Engineer: Which surface does the binder cover? The target is a bacterial OB-fold domain-containing protein, and the binder is a helical minibinder of 88 residues.

Target sequence: MNRISPTLAASMLVTGLTTFASAATAQYIGPSSSATYKSIDEVTKNPVEDMPVVLEGYLIRKVGKEKYIFSDGKKEIRVEIDQKHFPATAISEKTRVQIRGEVEKDFMESPEIDVDQLVVMN

Starting binder: QTELELLELAARAGVGNFWDKNRRNGISDEQAYEFMRRQFGEEAGLAYLLVARIFRERGLEKAPRKERKAQLREARARARREEAEAAQ

Predicted starting complex, target first:
């Protein structure tokens, strides 16, 4: 049942007034589907699987088949970038890039980023 | 413990990816639940069962990992809408 009856809605309004001033209006401090991580530090402090990430920095080293170390100048994080996401422009450890992707959180492991878009910064 | 709370716990702990690893290693959902419950408490065990149930009920046990991740994201978004609607 995907709908709430008018009677149920009216009841919830009355109940809602008496109990929610503190709880219903409390600051939500957990993850949000509309939030996007903007720094490596944010990702590592509170990683949430599949949360969007946008970072600027450098792919400073290749460490596996499709795995790289990405630095934002303050912190480093391992990223996975499918070959199909690389642009025609050559990318070295000195090429400033923007990456977009999602957090990959494995159980009891440090987070990584699955990169979906890689763009060279001008 | 609401469905949303369990799905958010699962996302923070990486339960979906743990399910993938357990499946590959021949560990049953019952064995993994018991491990989670013993090591991390009842809520962790329930989060695991909820994820496993979603995968089973939606026919995702042999689907690509990206599809399972997308379905967990959708389930969290749905649960958020339902809680928001209930609070109005």
């Amino acid at each position: 049942m995907n709908r709430i009856s008018p009677t149920l809605a009216a009841s919830m309004l009355v109940t809602g007034l008496t109990t929610f001033a503190s709880a219903a209006t409390a600051q939500y401090i957990g993850p949000s589907s509309s939030a996007t991580y903007k720094s490596i530090d944010e990702v590592t402090k509170n990683p949430v699987e599949d949360m969007p990430v946008v970072l600027e920095g450098y792919l400073i080293r290749k460490v596996g088949k499709e795995k790289y170390i990405f630095s934002d100048g303050k912190k480093e994080i391992r990223v996975e970038i499918d070959q199909k996401h690389f642009p025609a422009t050559a990318i070295s450890e000195k090429t400033r890039v923007q990456i977009r992707g999602e957090v990959e959180k494995d159980f009891m492991e440090s987070p990584e980023i699955d990169v979906d878009q890689l763009v060279v910064m001008n | 413990q609401t469905e949303l709370e369990l799905l958010e716990l699962a996302a923070r702990a990486g339960v979906g990816n743990f399910w993938d690893k357990n499946r590959r290693n021949g560990i049953s959902d019952e064995q993994a639940y018991e491990f989670m419950r013993r090591q991390f408490g009842e809520e962790a065990g329930l989060a695991y069962l909820l994820v496993a149930r979603i995968f089973r009920e939606r026919g995702l046990e042999k689907a690509p990992r990206k599809e399972r991740k997308a379905q967990l994201r959708e389930a969290r978004a749905r649960a958020r809408r339902e809680e928001a609607e209930a609070a109005q």

Analyst: It covers a patch of strands and loops, mainly target residues Asn46 to Asp50 and Glu102 to Glu109, plus Asp114. The patch is largely acidic, with hydrophobic Val48, Phe107 and Met108 in its loops. All structures and binding outcomes here are computed predictions, with no laboratory measurement behind them.

Engineer: What happens with M36Y, in the binder's third helix?

Analyst: It ranks worse than the start, which remains the incumbent, the best design so far. Met36 rests against the target's Phe107, whereas the tyrosine design has no reliable placement on the target. A rigid ring may fit poorly where a flexible chain sits.

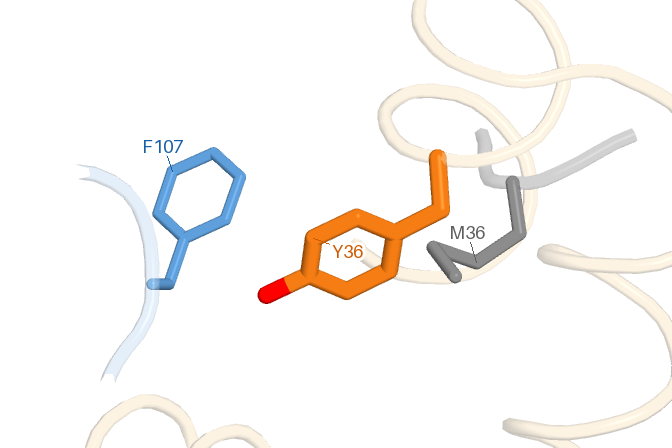
M36Y is shown beside target Phe107, with the old side chain gray, the new one orange and target residues blue. In every panel, a dashed line is a polar contact in that particular model; some don't hold up in repeat predictions, and the text doesn't count them.

Engineer: And A11L together with A13G, in the first helix?

Analyst: That design is a poorer predicted binder. Binder Ala11 makes a backbone-to-backbone hydrogen bond with target Glu49, and Ala13 grazes the target loop from Lys105 to Met108. After the changes, the pose is too uncertain to read. Leucine might crowd the interface or glycine might loosen the helix, but their effects cannot be separated.

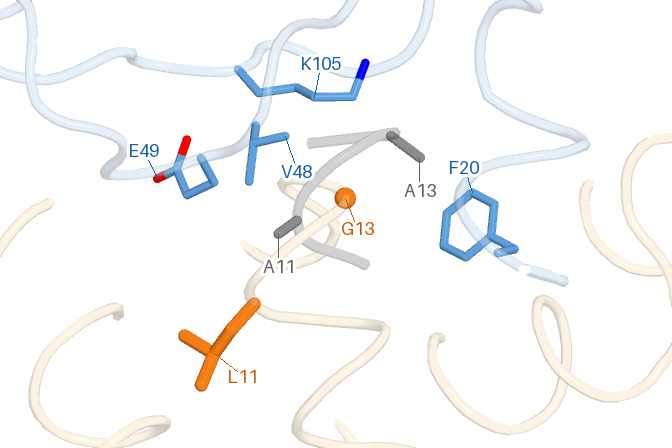
A11L and A13G are shown with target Phe20, Val48, Glu49 and Lys105.

Engineer: How about A86Y, near the end of the fifth helix?

Analyst: It ranks about level with the start. The pose moves, but neither alanine nor tyrosine keeps a contact with the target.

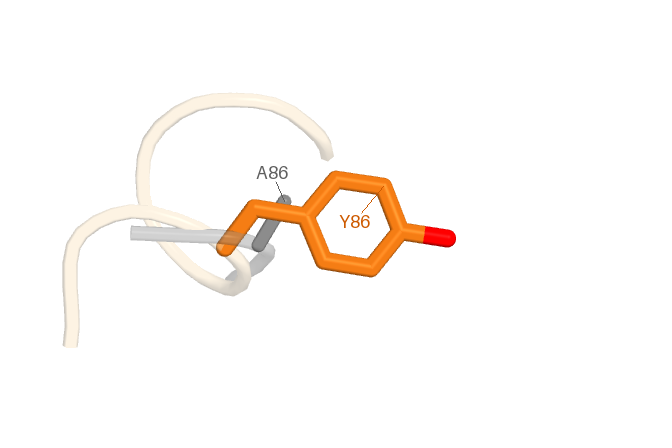
A86Y is shown with the old binder laid onto the new pose and no target residue nearby.

Engineer: What about A86W at the same spot?

Analyst: The ranking is again essentially unchanged. The binder shifts, and tryptophan also finds no lasting partner. A large ring presumably offers little without a surface to lie against.

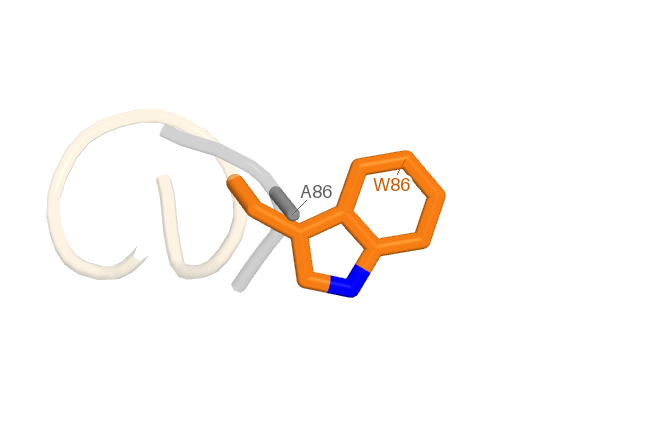
A86W is shown with no target residue close enough to draw.

Engineer: What does F18M do in the second helix?

Analyst: It brings no clear predicted gain or loss. Binder Phe18 lies against target Phe107, and methionine keeps that contact in a shifted pose. This suggests that a flexible hydrophobic chain can stand in for the aromatic ring.

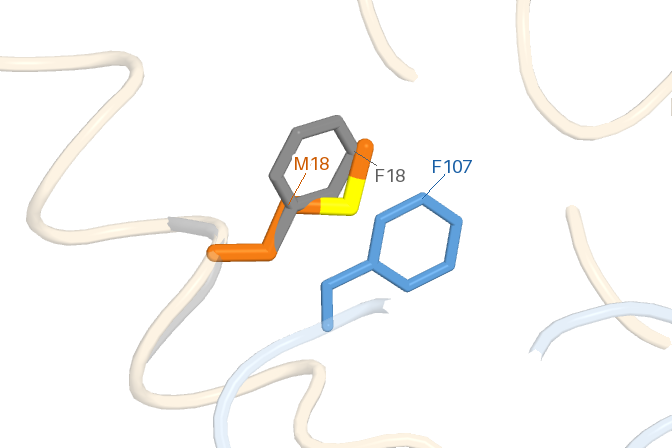
F18M is shown beside target Phe107, with the old binder laid onto the new pose.

Engineer: Back in the first helix, how does A11P with A13L fare?

Analyst: It is a far better predicted binder and becomes the incumbent. Pro11 keeps the backbone hydrogen bond to target Glu49 and adds packing against Val48 and Glu49. Proline has no backbone NH to donate, but its carbonyl can still accept a bond, and its ring supplies a compact nonpolar surface. Leu13, like the alanine it replaces, only skims the target loop around Asp106.

As the pose adjusts, binder Arg65 gains a salt bridge to target Asp114. Binder Lys69 gives up its bridge to Glu104, and pairs with and leans on Asp50. This comparison cannot assign the gain to either change, and both carry forward.

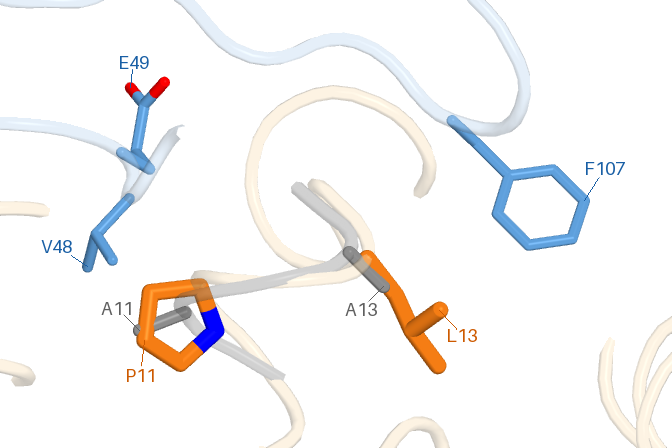
A11P and A13L are shown with target Val48, Glu49 and Phe107.

Engineer: On that incumbent, what comes of M36W?

Analyst: A predicted loss, so methionine stays. Tryptophan still meets target Phe107, but the binder resettles. Its Phe40 leaves target Met108, and its Lys69 trades a salt bridge with Glu49 for one with Glu102. New contacts from binder Arg65 to Glu104 and the Val103 backbone apparently do not compensate. Alongside the tyrosine result, this suggests that bulky rings suit position 36 poorly.

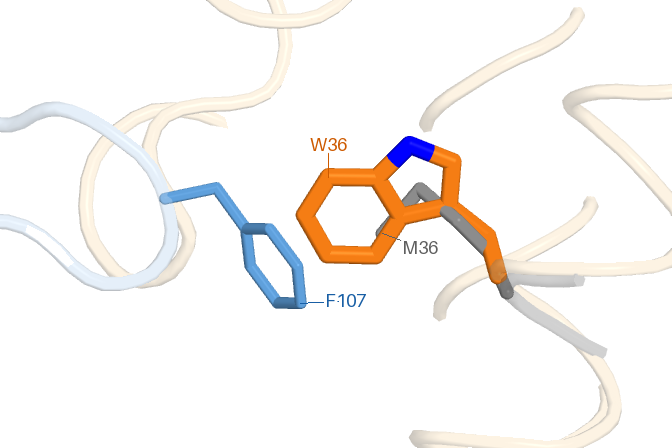
M36W is shown next to target Phe107.

Engineer: Where does E82I, in the fifth helix, land?

Analyst: About even with the incumbent, and it is not kept. Neither glutamate nor isoleucine holds on to the target there. The altered pose brings binder Phe35 against target Met108, with no evident benefit.

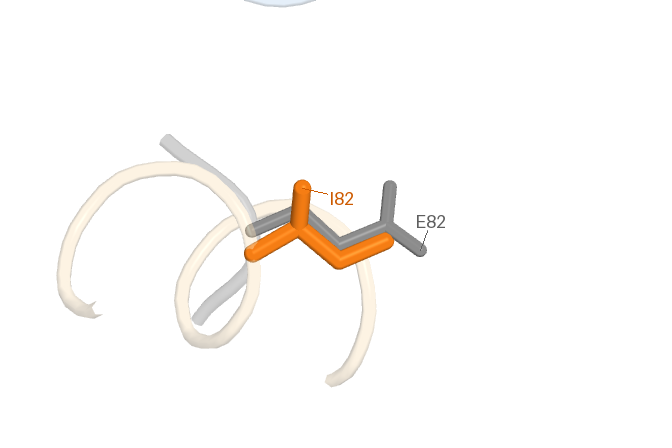
E82I is shown with no target residue in drawing range.

Engineer: Suppose F18I is combined with R56M, in the fourth helix?

Analyst: The pair ranks far worse. Ile18 still touches target Phe107, while position 56 has no consistent target contact before or after. In the shifted pose, binder Phe40 loses Met108, and binder Arg65 exchanges its Asp114 salt bridge for one with Asp106 while settling against Glu104. Binder Gly14 also gains a backbone hydrogen bond to Phe107. Position 18 is the likelier cause, being at the interface, but this design alone cannot establish that.

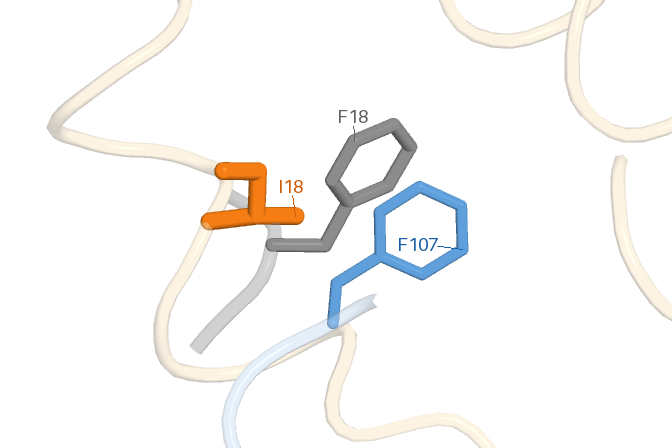
F18I is shown with target Phe107, the old binder laid onto the new pose.

Engineer: What is the result for M36N?

Analyst: A large predicted loss. The incumbent has methionine against target Phe107, while the asparagine design yields no dependable pose. Asparagine is short and polar, so it probably covers a phenyl ring badly. With tyrosine and tryptophan also ranking worse, the position seems to need both hydrophobicity and a slim, adaptable shape.

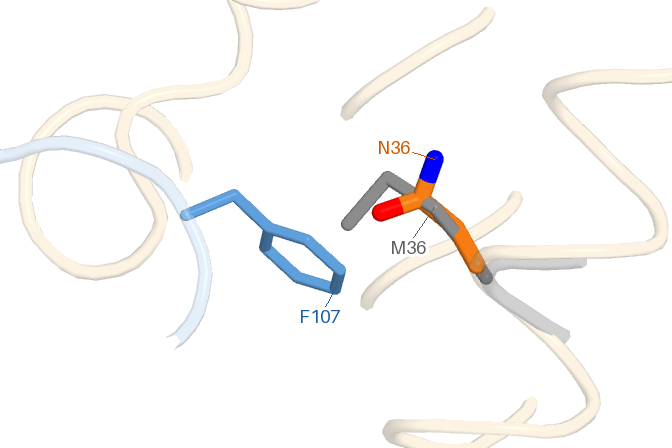
M36N is shown near target Phe107, with the variant laid onto the earlier design's pose.

Engineer: And F18I by itself?

Analyst: It is a far poorer predicted binder, so the loss does not require R56M. The Phe18 contact with target Phe107 gives way to a complex that cannot be modelled with confidence. Methionine is tolerated here in the starting design, so hydrophobicity alone seems insufficient. Isoleucine branches close to the backbone, which may limit its reach or strain the helix.

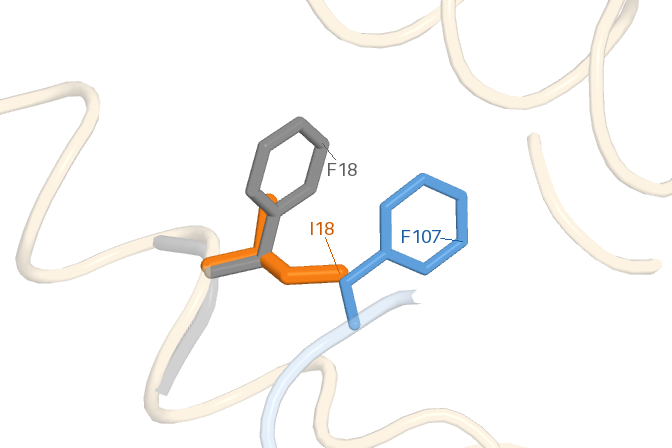
F18I is shown near target Phe107, with the variant laid onto the earlier design's pose.

Engineer: How does E3I, early in the first helix, compare?

Analyst: It ranks much the same and is left behind. Binder Glu3 just brushes the target's Leu13, and isoleucine has no persistent contact. The pose shifts and the salt bridge from binder Lys21 to target Glu109 disappears, which suggests that this pairing contributes little.

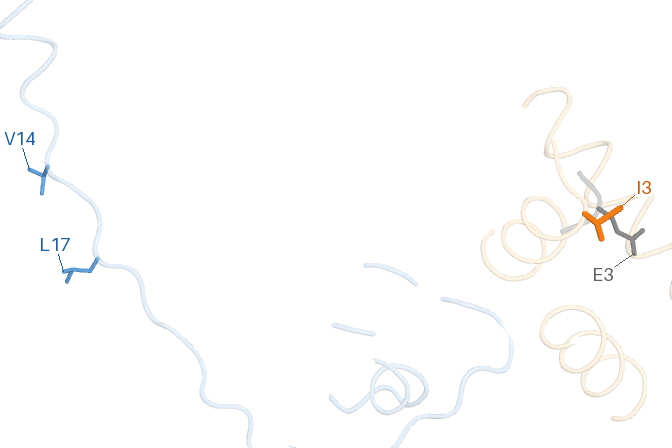
E3I is shown with target Val14 and Leu17.

Engineer: What about E34F, in the third helix?

Analyst: The prediction is neutral, and the incumbent stands. Position 34 does not steadily engage the target with either side chain, although it shares a helix with Met36. The binder moves and again loses its Lys21 bridge to target Glu109 at no apparent cost.

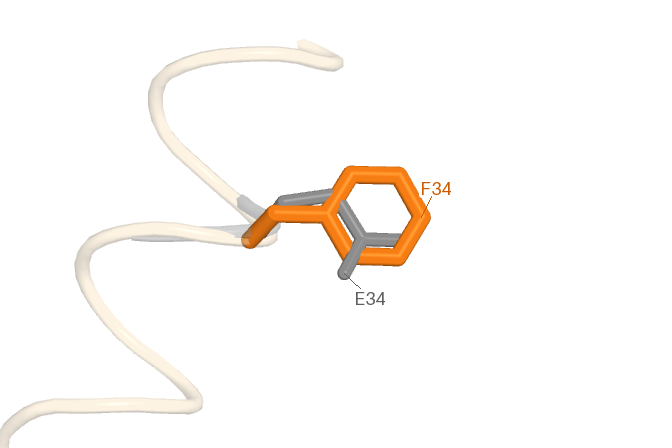
E34F is shown with no target residue near enough to include.

Engineer: What follows from K69R, in the fifth helix?

Analyst: A predicted gain, making this the new incumbent. Binder Lys69 forms salt bridges with target Glu49 and Asp50 and lies against Asp50. In an adjusted pose, arginine retains all that, adds bridges to Glu102 and Asp114, and hydrogen-bonds to the Val103 backbone. The charge is the same, so the likely advantage is geometry: arginine reaches farther, and its broad guanidinium group can donate hydrogen bonds in several directions within the acidic cluster.

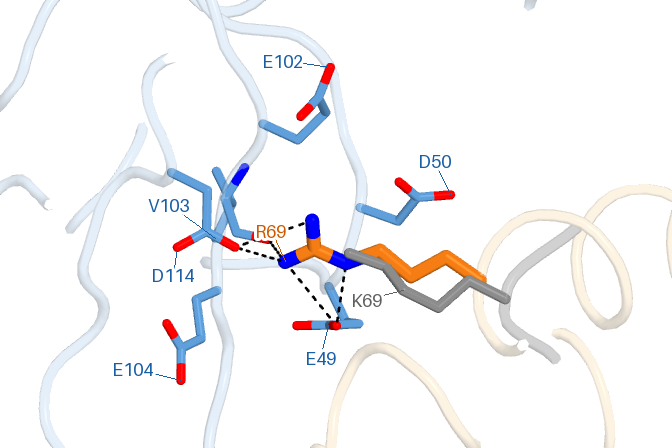
K69R is shown among target Glu49, Asp50, Glu102, Val103, Glu104 and Asp114.

Engineer: And R65N, one helical turn away?

Analyst: That design ranks far worse. Binder Arg65 lies along target Glu104 and forms salt bridges with it and Asp114, whereas asparagine makes only glancing contact with Glu49. Binder Arg69 also loses its links to Glu102 and the Val103 backbone. A short, neutral side chain seems unable to serve this acidic surface, and the two arginines may work as a network.

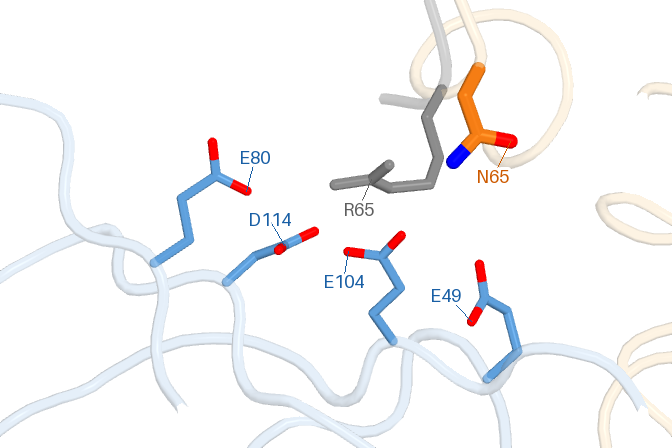
R65N is shown with target Glu49, Glu80, Glu104 and Asp114.

Engineer: What if P11A restores the alanine while Leu13 stays?

Analyst: The result is a poorer predicted binder, so proline is retained. Alanine preserves the backbone hydrogen bond to target Glu49 but lacks the packing against Val48 and Glu49. As the pose moves, binder Asn17 loses its hydrogen bond to Glu49 and its contact with Asp106, and binder Phe40 parts from Met108.

The binder gains salt bridges from Lys66 to Asp114 and from Arg76 to Asp50, and its Arg69 meets Glu104, but these seem not to make up the difference. This comparison isolates a contribution from proline, while that of Leu13 remains unknown.

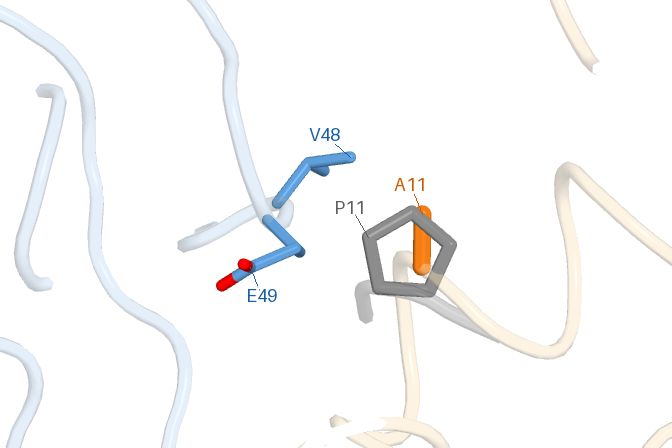
P11A is shown beside target Val48 and Glu49.

Engineer: How does F40I, in the third helix, turn out?

Analyst: It ranks better and takes over as the incumbent. Binder Phe40 contacts target Phe107 and Met108, while isoleucine contacts only Phe107. The contacts do not explain the gain, though a smaller hydrophobic side chain might fit more comfortably beside that ring.

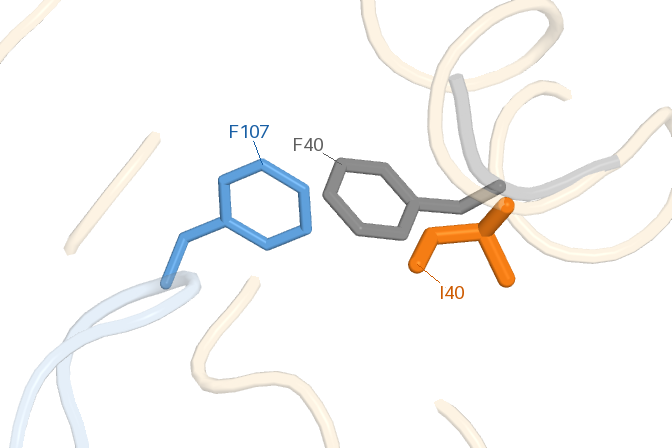
F40I is shown against target Phe107.

Engineer: Which design ranks best overall?

Analyst: The one carrying A11P, A13L, F40I and K69R. It is a far better predicted binder than the start, and its interface is modelled with confidence.

Final sequence: QTELELLELAPRLGVGNFWDKNRRNGISDEQAYEFMRRQIGEEAGLAYLLVARIFRERGLEKAPRKERRAQLREARARARREEAEAAQ

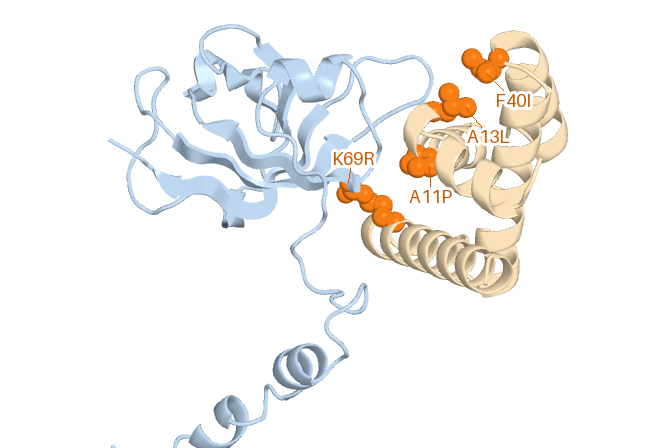
The whole final complex is shown with the target pale blue, the binder pale orange and side chains that differ from the start as orange spheres.

Engineer: So what does this target want from a binder?

Analyst: The predictions favor a hydrophobic cradle for target Phe107, built from binder Phe18, Phe35, Met36 and Ile40, with Gln39 against the neighboring Met108. Shape appears to matter at each site: position 18 takes phenylalanine or methionine, position 36 prefers methionine to the alternatives tried, and position 40 prefers isoleucine to phenylalanine.

Over the acidic patch, they favor long, positive side chains. In the final design, binder Arg65 pairs with target Glu49, Glu104 and Asp114, Arg69 with Glu49, Asp50 and Asp114, and Arg73 with Asp50. They also favor proline at binder position 11, packed against target Val48 and Glu49, while binder Asn17 supplies hydrogen bonds to Glu49 and the Lys105 backbone.

The predictions argue against isoleucine at binder position 18, bulky rings or a short polar group at 36, and a short neutral residue at 65. Hydrophobic changes at 3, 34, 82 and 86, where the binder has no firm hold on the target, bring no predicted gain.